Substitutions in a minibinder against an Alicyclobacillus AraC family transcriptional regulator

The binder covers a surface of helices, strands and loops on its target, an AraC family transcriptional regulator from Alicyclobacillus. Leucine, isoleucine, valine and alanine make much of this patch nonpolar, with charged and polar side chains alongside.

Target sequence: MAEALCEDGVHSTPVPGLTLYRWSETSSPRHGVYRPSLCVVAQGEKQVWLGQQVLTYNSATYLISSIHVPAQSRVSRASAAQPYLALRIEFDPQEWLDLFEGGALGREDEVEPEAGLWVARMEEHLLDAIARYVDLVRHPEDVPYLAPLWRREIFYRVIRGEGGQRWARLLAAAGQANPAHRAVRYLAEHFRDHVRIDDLAALVNMSPSTLHRHFKALTHMTPIQYQKRLRLLEARRLLLGGAQSVTEAALSVGYESVSQFTREYARLFGLPPSKDVERLRLAP

Starting binder, 65 residues: MLLKKLQLLIEYAIAILLANKDPDSQSTKDFRRYVYDPEKDVAYISGNEEIKELAKDAKERFGIN

The two are predicted to dock like this:
């Protein structure tokens, strides 16, 4: 009965930033974009490829992303009897800034370039706070009042735990405008536009060589690779939506040549745009 | 334990979200009739074996006599 209603898929909720996931079988790796978020697996397992690095997380751990970053992922453990059950809580890094005003966390002079995506050990108080947040789906009248409180508790418990040491360093830098983090955010917001690397470096007050090194540490790719992948992933999303032709999608994401778009699309996804979209509509 | 509670809450929340999208379907009517218990609030809701057993028990209680 609830089994008939509890379907596999991605389930949006009215609780701020909360998305729920259920999958009763494993998947092949799929291209996507991680956004600033806390990702939790309550049952099963997920693998994430960030460049050459593979991150694996399950119910003993969680994943946090401080950035928008293209990555591949797959559900690596799931079955009909034991489905993959997961959630994601998206956030704006600015939500965490109040936790630094008392000088409680962060040490700016100790910031080293690190990946913007990492796995940490789950802790009981954090797990309890997450469970209370999910339960707000049953109490929509409480959401305006309790969701802000539970979000703040969740962020606090992350910062005070194993996963927060890197995040505290990044938040301190973000509160004072970490140049590499600003560059990643700028490209995530402006990937459709022509952006020269020298201009990006100047914008965030870094040399081009330092920007390249720090950007690659955060995202495991160069700024050029990053922008190209965002463009191609967005074009794919537009094509799957059904409202745009291949030419329209290519132009809307900043390509000037449809033939170049088609070649680069196929290089990334393994098929030309029309064939890839046909495949994805047949395979859920 | 907390992990099991979270698992049940995720599946229960998904069921509520789907029930709200299609309130007139037989699956939604069955969910509201047999699975949702506002006084207990959680414990028996799952998209797996526990939900199957709850549905089976409800059928026996209401359809037998």
């Amino acid at each position: 009965m609830a089994e008939a209603l509890c379907e596999d898929g991605v389930h949006s909720t009215p609780v701020p930033g909360l998305t729920l996931y259920r999958w009763s079988e494993t998947s092949s790796p799929r291209h996507g974009v991680y956004r600033p978020s806390l990702c939790v697996v309550a049952q099963g397992e997920k693998q994430v490829w960030l460049g050459q690095q593979v991150l694996t997380y399950n119910s003993a751990t969680y994943l946090i992303s401080s950035i928008h970053v293209p990555a591949q992922s797959r559900v690596s453990r799931a079955s009909a009897a034991q489905p993959y059950l997961a959630l994601r809580i998206e956030f704006d890094p600015q939500e965490w800034l109040d936790l630094f005003e008392g000088g409680a966390l962060g040490r700016e002079d100790e910031v080293e370039p690190e990946a913007g995506l990492w796995v940490a050990r789950m802790e009981e108080h954090l797990l309890d706070a997450i469970a209370r947040y999910v339960d707000l789906v049953r109490h929509p009248e409480d959401v305006p009042y309790l969701a802000p409180l539970w979000r703040r508790e969740i962020f606090y418990r992350v910062i005070r735990g194993e996963g927060g040491q890197r995040w505290a360093r990044l938040l301190a830098a973000a509160g004072q405008a970490n140049p590499a983090h600003r560059a990643v955010r700028y490209l995530a917001e402006h990937f459709r536009d022509h952006v020269r690397i020298d201009d990006l470096a100047a914008l965030v007050n870094m040399s081009p060589s330092t920007l390249h090194r720090h950007f690659k540490a955060l995202t495991h790719m160069t700024p050029i690779q990053y922008q190209k992948r965002l463009r191609l992933l967005e074009a794919r999303r537009l094509l799957l939506g059904g409202a745009q032709s291949v030419t329209e999608a290519a132009l809307s994401v900043g390509y000037e040549s449809v033939s170049q778009f088609t070649r680069e699309y196929a290089r990334l996804f393994g098929l030309p745009p029309s064939k890839d979209v046909e495949r994805l509509r047949l395979a859920p | 334990m907390l992990l099991k509670k979270l698992q049940l809450l995720i599946e229960y929340a998904i069921a509520i979200l789907l029930a709200n999208k299609d309130p007139d379907s037989q699956s939604t009517k069955d969910f509201r009739r047999y699975v949702y218990d506002p006084e207990k609030d959680v414990a028996y809701i799952s998209g797996n074996e526990e939900i199957k057993e709850l549905a089976k028990d409800a059928k026996e209680r209401f359809g037998i006599n």

The binder meets this surface mainly through its first helix. Every structure and outcome here is computed, and none comes from a measurement. Each design applies substitutions to the running best, which at first is the starting binder.

Design 1. With glutamate in place of Leu3, isoleucine in place of Leu18 and serine in place of Thr28, modeling suggests that the binder retains its affinity. In the first helix, Glu3 trades packing against target Ala42 and Ser59 for a hydrogen bond to Ser59, while Ile18 still meets target Cys6, Glu7 and His11. Ser28, in the second helix, only grazes target Leu5. A tie leaves the running best unchanged.

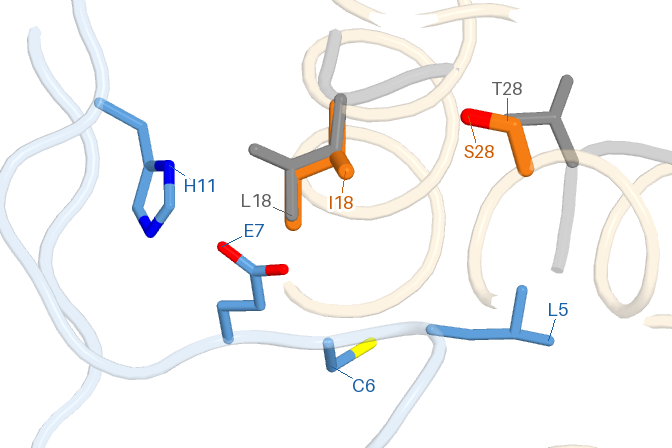
Isoleucine in place of Leu18 and serine in place of Thr28, with old side chains gray, new ones orange and target Leu5, Cys6, Glu7 and His11 blue. The close-ups each come from a single predicted structure, whose polar contacts are dashed; the discussion ignores those that don't recur across predictions.

Design 2. Next to the running best, the variant with leucine in place of Gln7 and histidine in place of Lys52 is predicted to bind worse. Leu7 keeps the first helix against target Ala42, Gln43 and Leu85, but cannot reproduce glutamine's hydrogen bond to the Ala42 backbone. Binder Glu11 and Ile14 also lose target Cys6. Since position 52, in the third helix, has no lasting contact either way, the missing bond is the likelier cause.

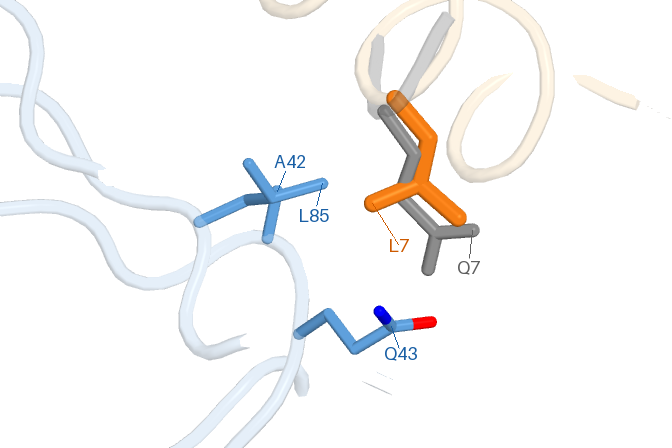
Leucine in place of Gln7, with target Ala42, Gln43 and Leu85.

Design 3. If the binder takes on phenylalanine in place of Leu18, leucine in place of Tyr34 and serine in place of Asn48, its engagement will likely be preserved. Phe18 keeps target Glu7 but gives up Cys6 and His11, apparently at little cost. Position 34, in the second helix, moves from target Met1 to Leu5, and loop position 48 stays outside the interface.

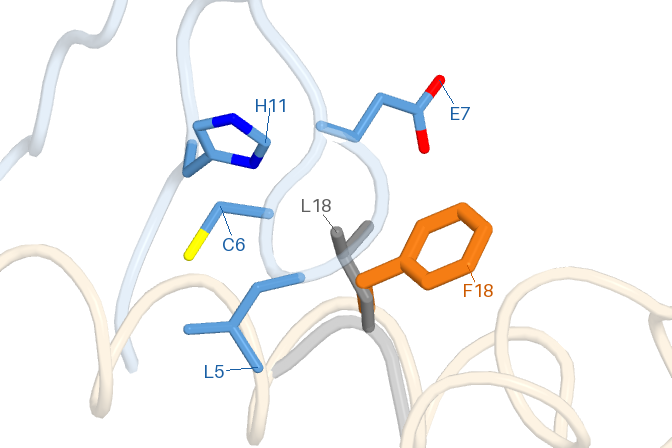
Phenylalanine in place of Leu18, with target Leu5, Cys6, Glu7 and His11.

Design 4. Modeling suggests that, with lysine in place of Asp41, the binder keeps its affinity. The loop aspartate only brushes target Arg138 and the lysine finds no regular partner, so reversing the charge probably disturbs little. Elsewhere, binder Leu3 picks up target Leu127.

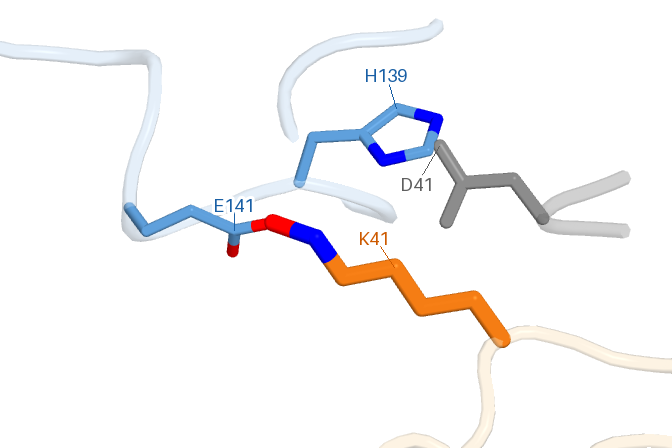
Lysine in place of Asp41, with the old binder laid onto the new pose and target His139 and Glu141 drawn.

Design 5. The variant with isoleucine in place of Leu6 and glutamine in place of Tyr12 is predicted to bind worse than the running best. Leu6 reaches from the first helix to target Ala42, Leu87, Ile130, Ala131 and Val134, whereas Ile6 meets only Leu127 and Ala131. Isoleucine branches closer to the backbone, which may fit this nonpolar pocket poorly. Gln12 also loses most of tyrosine's contact with target Arg138, so either substitution could be responsible.

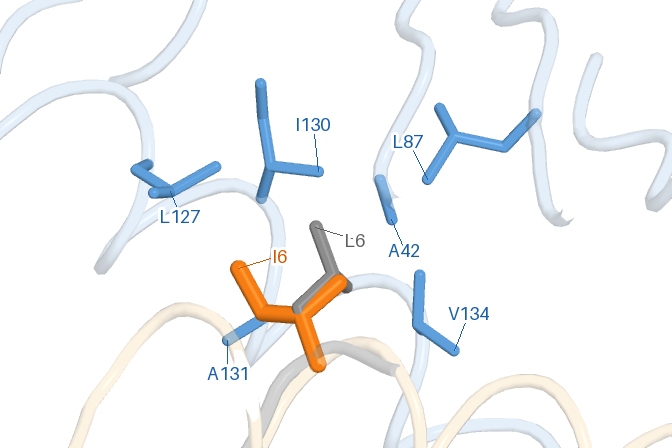
Isoleucine in place of Leu6, with target Ala42, Leu87, Leu127, Ile130, Ala131 and Val134.

Design 6. Given tryptophan in place of Leu18 and lysines in place of Val42 and Ala55, the binder's engagement will likely be preserved. Trp18 lies against target Leu5 and Glu7, leaving Cys6 and His11, which suggests room for varied shapes here. Loop position 42 remains off the interface, and Lys55, in the third helix, just reaches target Arg138.

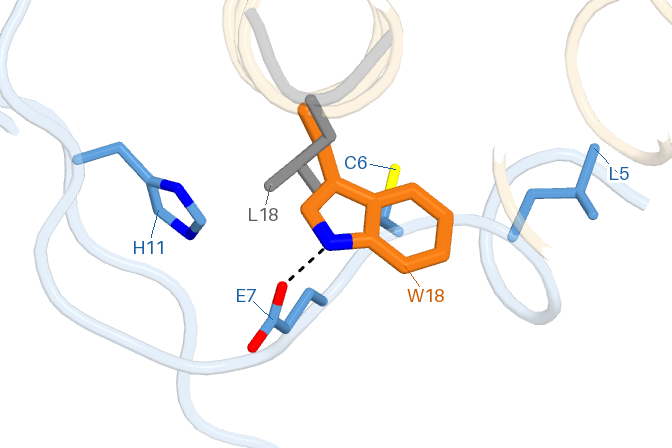
Tryptophan in place of Leu18, with target Leu5, Cys6, Glu7 and His11.

Design 7. With arginine in place of Lys52, modeling suggests that affinity holds. The positive charge is conserved, and neither side chain settles against the target. The starting binder is still the running best.

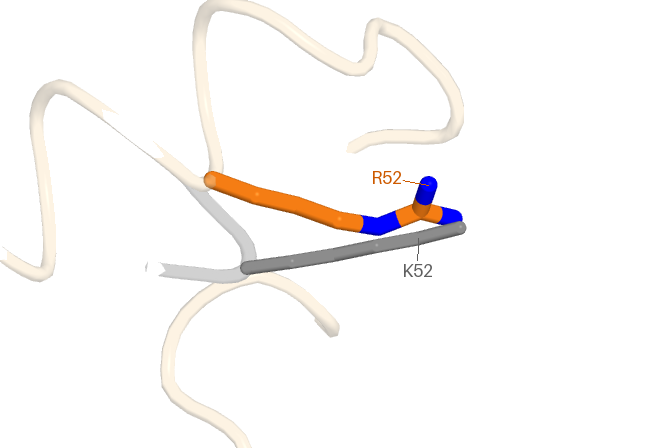
Arginine in place of Lys52, with the old binder laid onto the new pose and no target residue close enough to draw.

Design 8. Next to the running best, the variant with asparagine in place of Asp41, proline in place of Val42 and valine in place of Ala55 is predicted to bind better. None of the new residues holds a target contact, so the effect seems indirect and cannot be assigned to one of them. In the second helix, Phe31 gains target Glu7 and Arg22, and Tyr34 hydrogen-bonds to the backbone of target Ala80, while the first helix loses target Cys6. All three substitutions are carried forward.

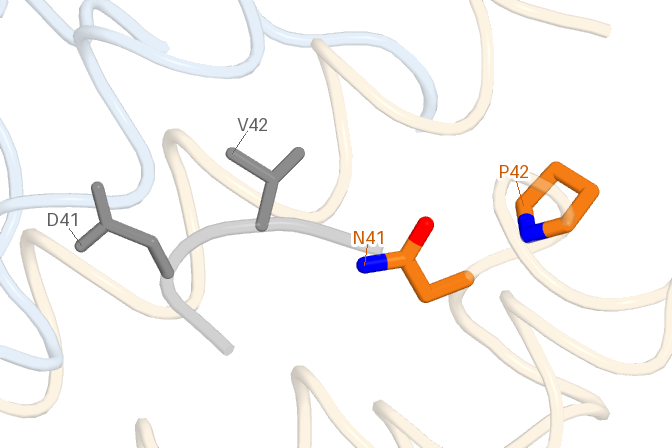
Asparagine in place of Asp41 and proline in place of Val42, with the old binder laid onto the new pose and no target residue within drawing range.

Design 9. If the binder takes on tyrosine in place of Ile10 and methionine in place of Thr28, its engagement will likely be severely impaired. Like isoleucine, Tyr10 rests on target Leu20 and Leu85, and it adds hydrogen bonds to the backbone of target Tyr21 and Ala86. However, its first-helix neighbors Leu6 and Gln7 lose target Leu87 and Gln43, respectively. With position 28 off the interface, a plausible reading is that the bulky ring unseats the helix, outweighing the new bonds.

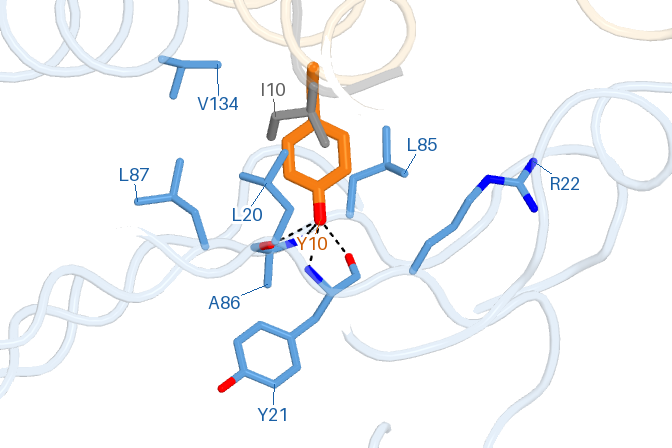
Tyrosine in place of Ile10, with target Leu20, Tyr21, Arg22, Leu85, Ala86, Leu87 and Val134.

Design 10. Modeling suggests that, with asparagine in place of Asp30 and glutamate in place of Pro42, the binder retains its affinity. Unlike the aspartate, Asn30 in the second helix touches target Glu3 and hydrogen-bonds to the backbone of target Ala4. The binder also regains target Cys6, but its Ile14 and Phe31 lose target Arg22, so gains and losses may cancel. Position 42 still has no partner and does not appear to require proline.

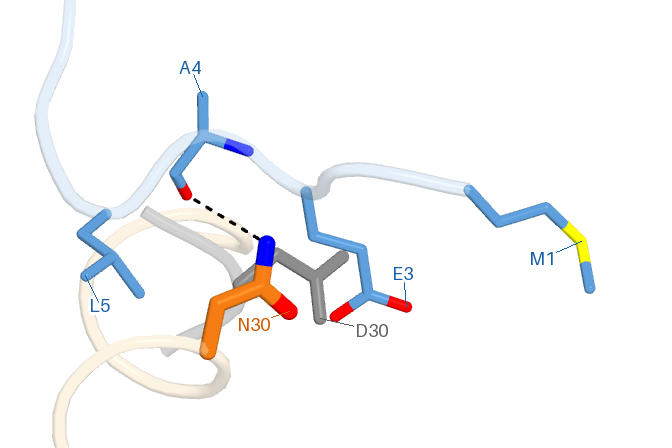
Asparagine in place of Asp30, with target Met1, Glu3, Ala4 and Leu5.

Design 11. Next to the running best, the variant with isoleucine in place of Leu2 is predicted to bind about equally well. At the start of the first helix, both side chains lie against target Glu124, Leu127 and Asp128. The exchange that rearranges contacts at position 6 leaves them intact here.

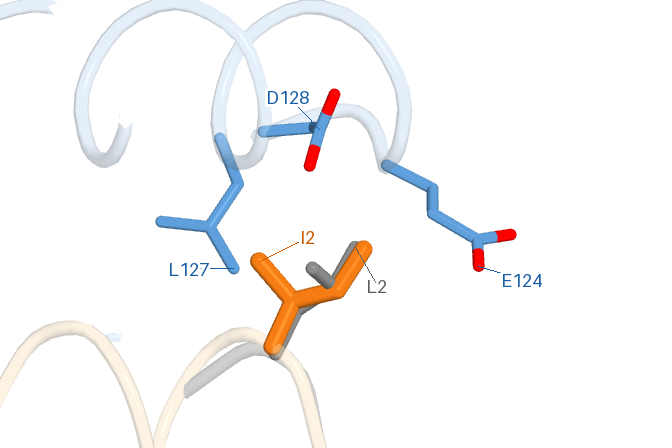
Isoleucine in place of Leu2, with target Glu124, Leu127 and Asp128.

Design 12. With glutamine in place of Glu11, lysine in place of Tyr12 and phenylalanine in place of Tyr34, engagement will likely be greatly impaired. Neutral Gln11 keeps target Leu85 but loses the salt bridge to target Arg22. Lys12 leaves target Arg138, perhaps repelled by its like charge, and Phe34, lacking a hydroxyl, loses the bond to target Ala80 along with its packing. These effects cannot be separated, although Tyr12 is also replaced in design 5.

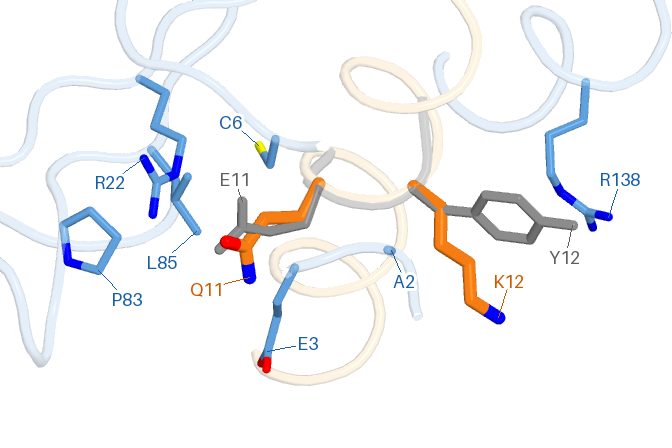
Glutamine in place of Glu11 and lysine in place of Tyr12, with target residues including Ala2, Cys6, Arg22, Leu85 and Arg138.

Design 13. Modeling suggests that, with phenylalanine in place of Leu8 and isoleucine in place of Leu17, the binder gains affinity. Both sit in the first helix, where position 8 has no lasting target contact before or after. Ile17 keeps target Thr13, while contact with target Val137 passes to binder Ile16. Binder Leu18 and Ser27 gain target His11 and Cys6, respectively, and Tyr34 loses its bond to target Ala80. The helix may sit more favorably, and both substitutions are carried forward.

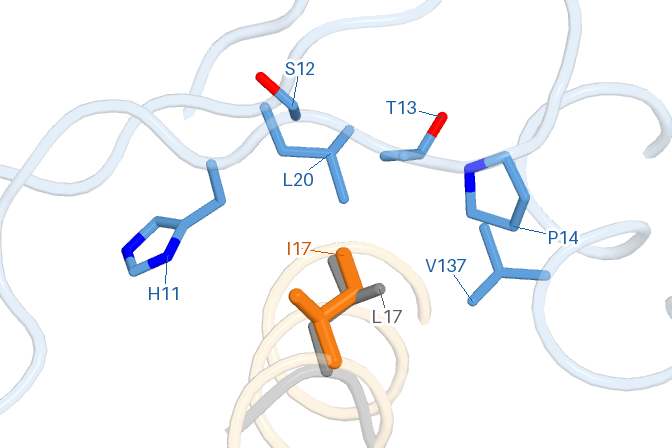
Isoleucine in place of Leu17, with target His11, Ser12, Thr13, Pro14, Leu20 and Val137.

Design 14. The variant with valine in place of Pro38 is predicted to bind better than the running best. Neither residue engages the target, so direct contacts do not explain the gain. Valine restores a backbone amide hydrogen and may let the second helix settle differently. Binder Glu11 adds packing against target Arg22, while Ser27 and Phe31 lose target Cys6 and Glu7, respectively. Val38 is carried forward.

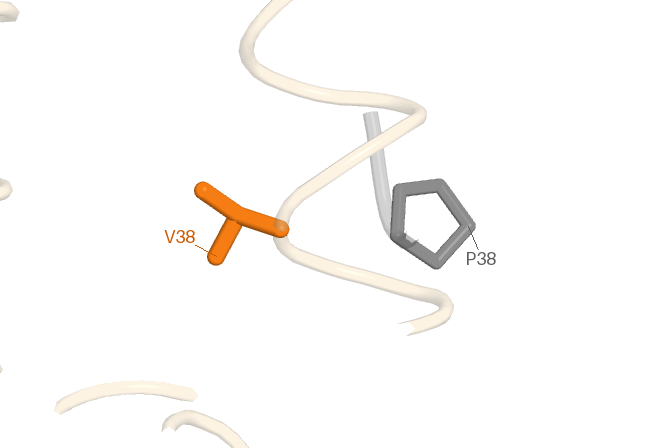
Valine in place of Pro38, with the old binder laid onto the new pose and no target residue near enough to show.

Design 15. If the binder takes on arginine in place of Glu11 and proline in place of Ile17, its engagement will likely be preserved. Arg11 brings a like charge near target Arg22 but still lies against it and target Leu85, and a new salt bridge to target Glu7 may compensate. Pro17 gives up target Thr13 and Val137, while binder Ile10 gains target Leu20 and Ala86. Neither substitution is kept.

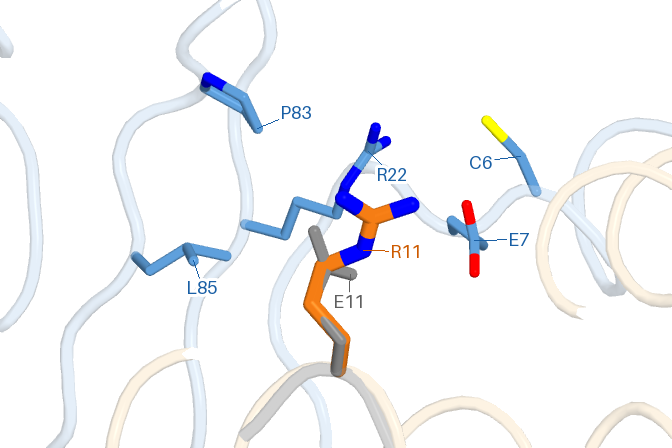
Arginine in place of Glu11, with target Cys6, Glu7, Arg22, Pro83 and Leu85.

The best overall is design 14, which carries Phe8, Ile17, Val38, Asn41, Pro42 and Val55. It is predicted to bind far better than the starting binder, with a confidently modeled interface.

Final binder: MLLKKLQFLIEYAIAIILANKDPDSQSTKDFRRYVYDVEKNPAYISGNEEIKELVKDAKERFGIN

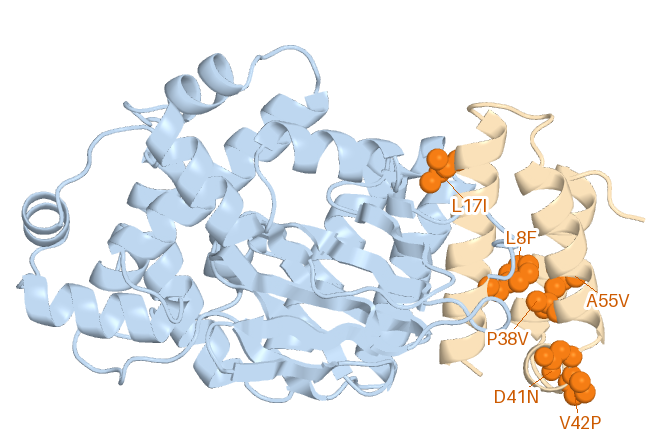
The final complex, with the target pale blue, the binder pale orange and side chains that differ from the start as orange spheres.

The predictions favor a binder whose first helix carries the interface. They point to leucine at position 6 for the pocket around target Leu87, Ile130 and Val134, glutamine at 7 to bond with the target Ala42 backbone, a compact nonpolar residue at 10 against target Leu85, and tyrosine at 12 against target Arg138. Position 11 seems best with a charged side chain that pairs with target Arg22 or Glu7. Each preference is inferred from designs with several substitutions.

Binder positions 2, 3, 17 and 18 appear more permissive, and positions without direct contact, such as 38, can raise predicted affinity. The predictions argue against isoleucine at 6, a purely nonpolar residue at 7, a bulky ring at 10, and giving up the contacts with the target's Arg22 and Arg138 together.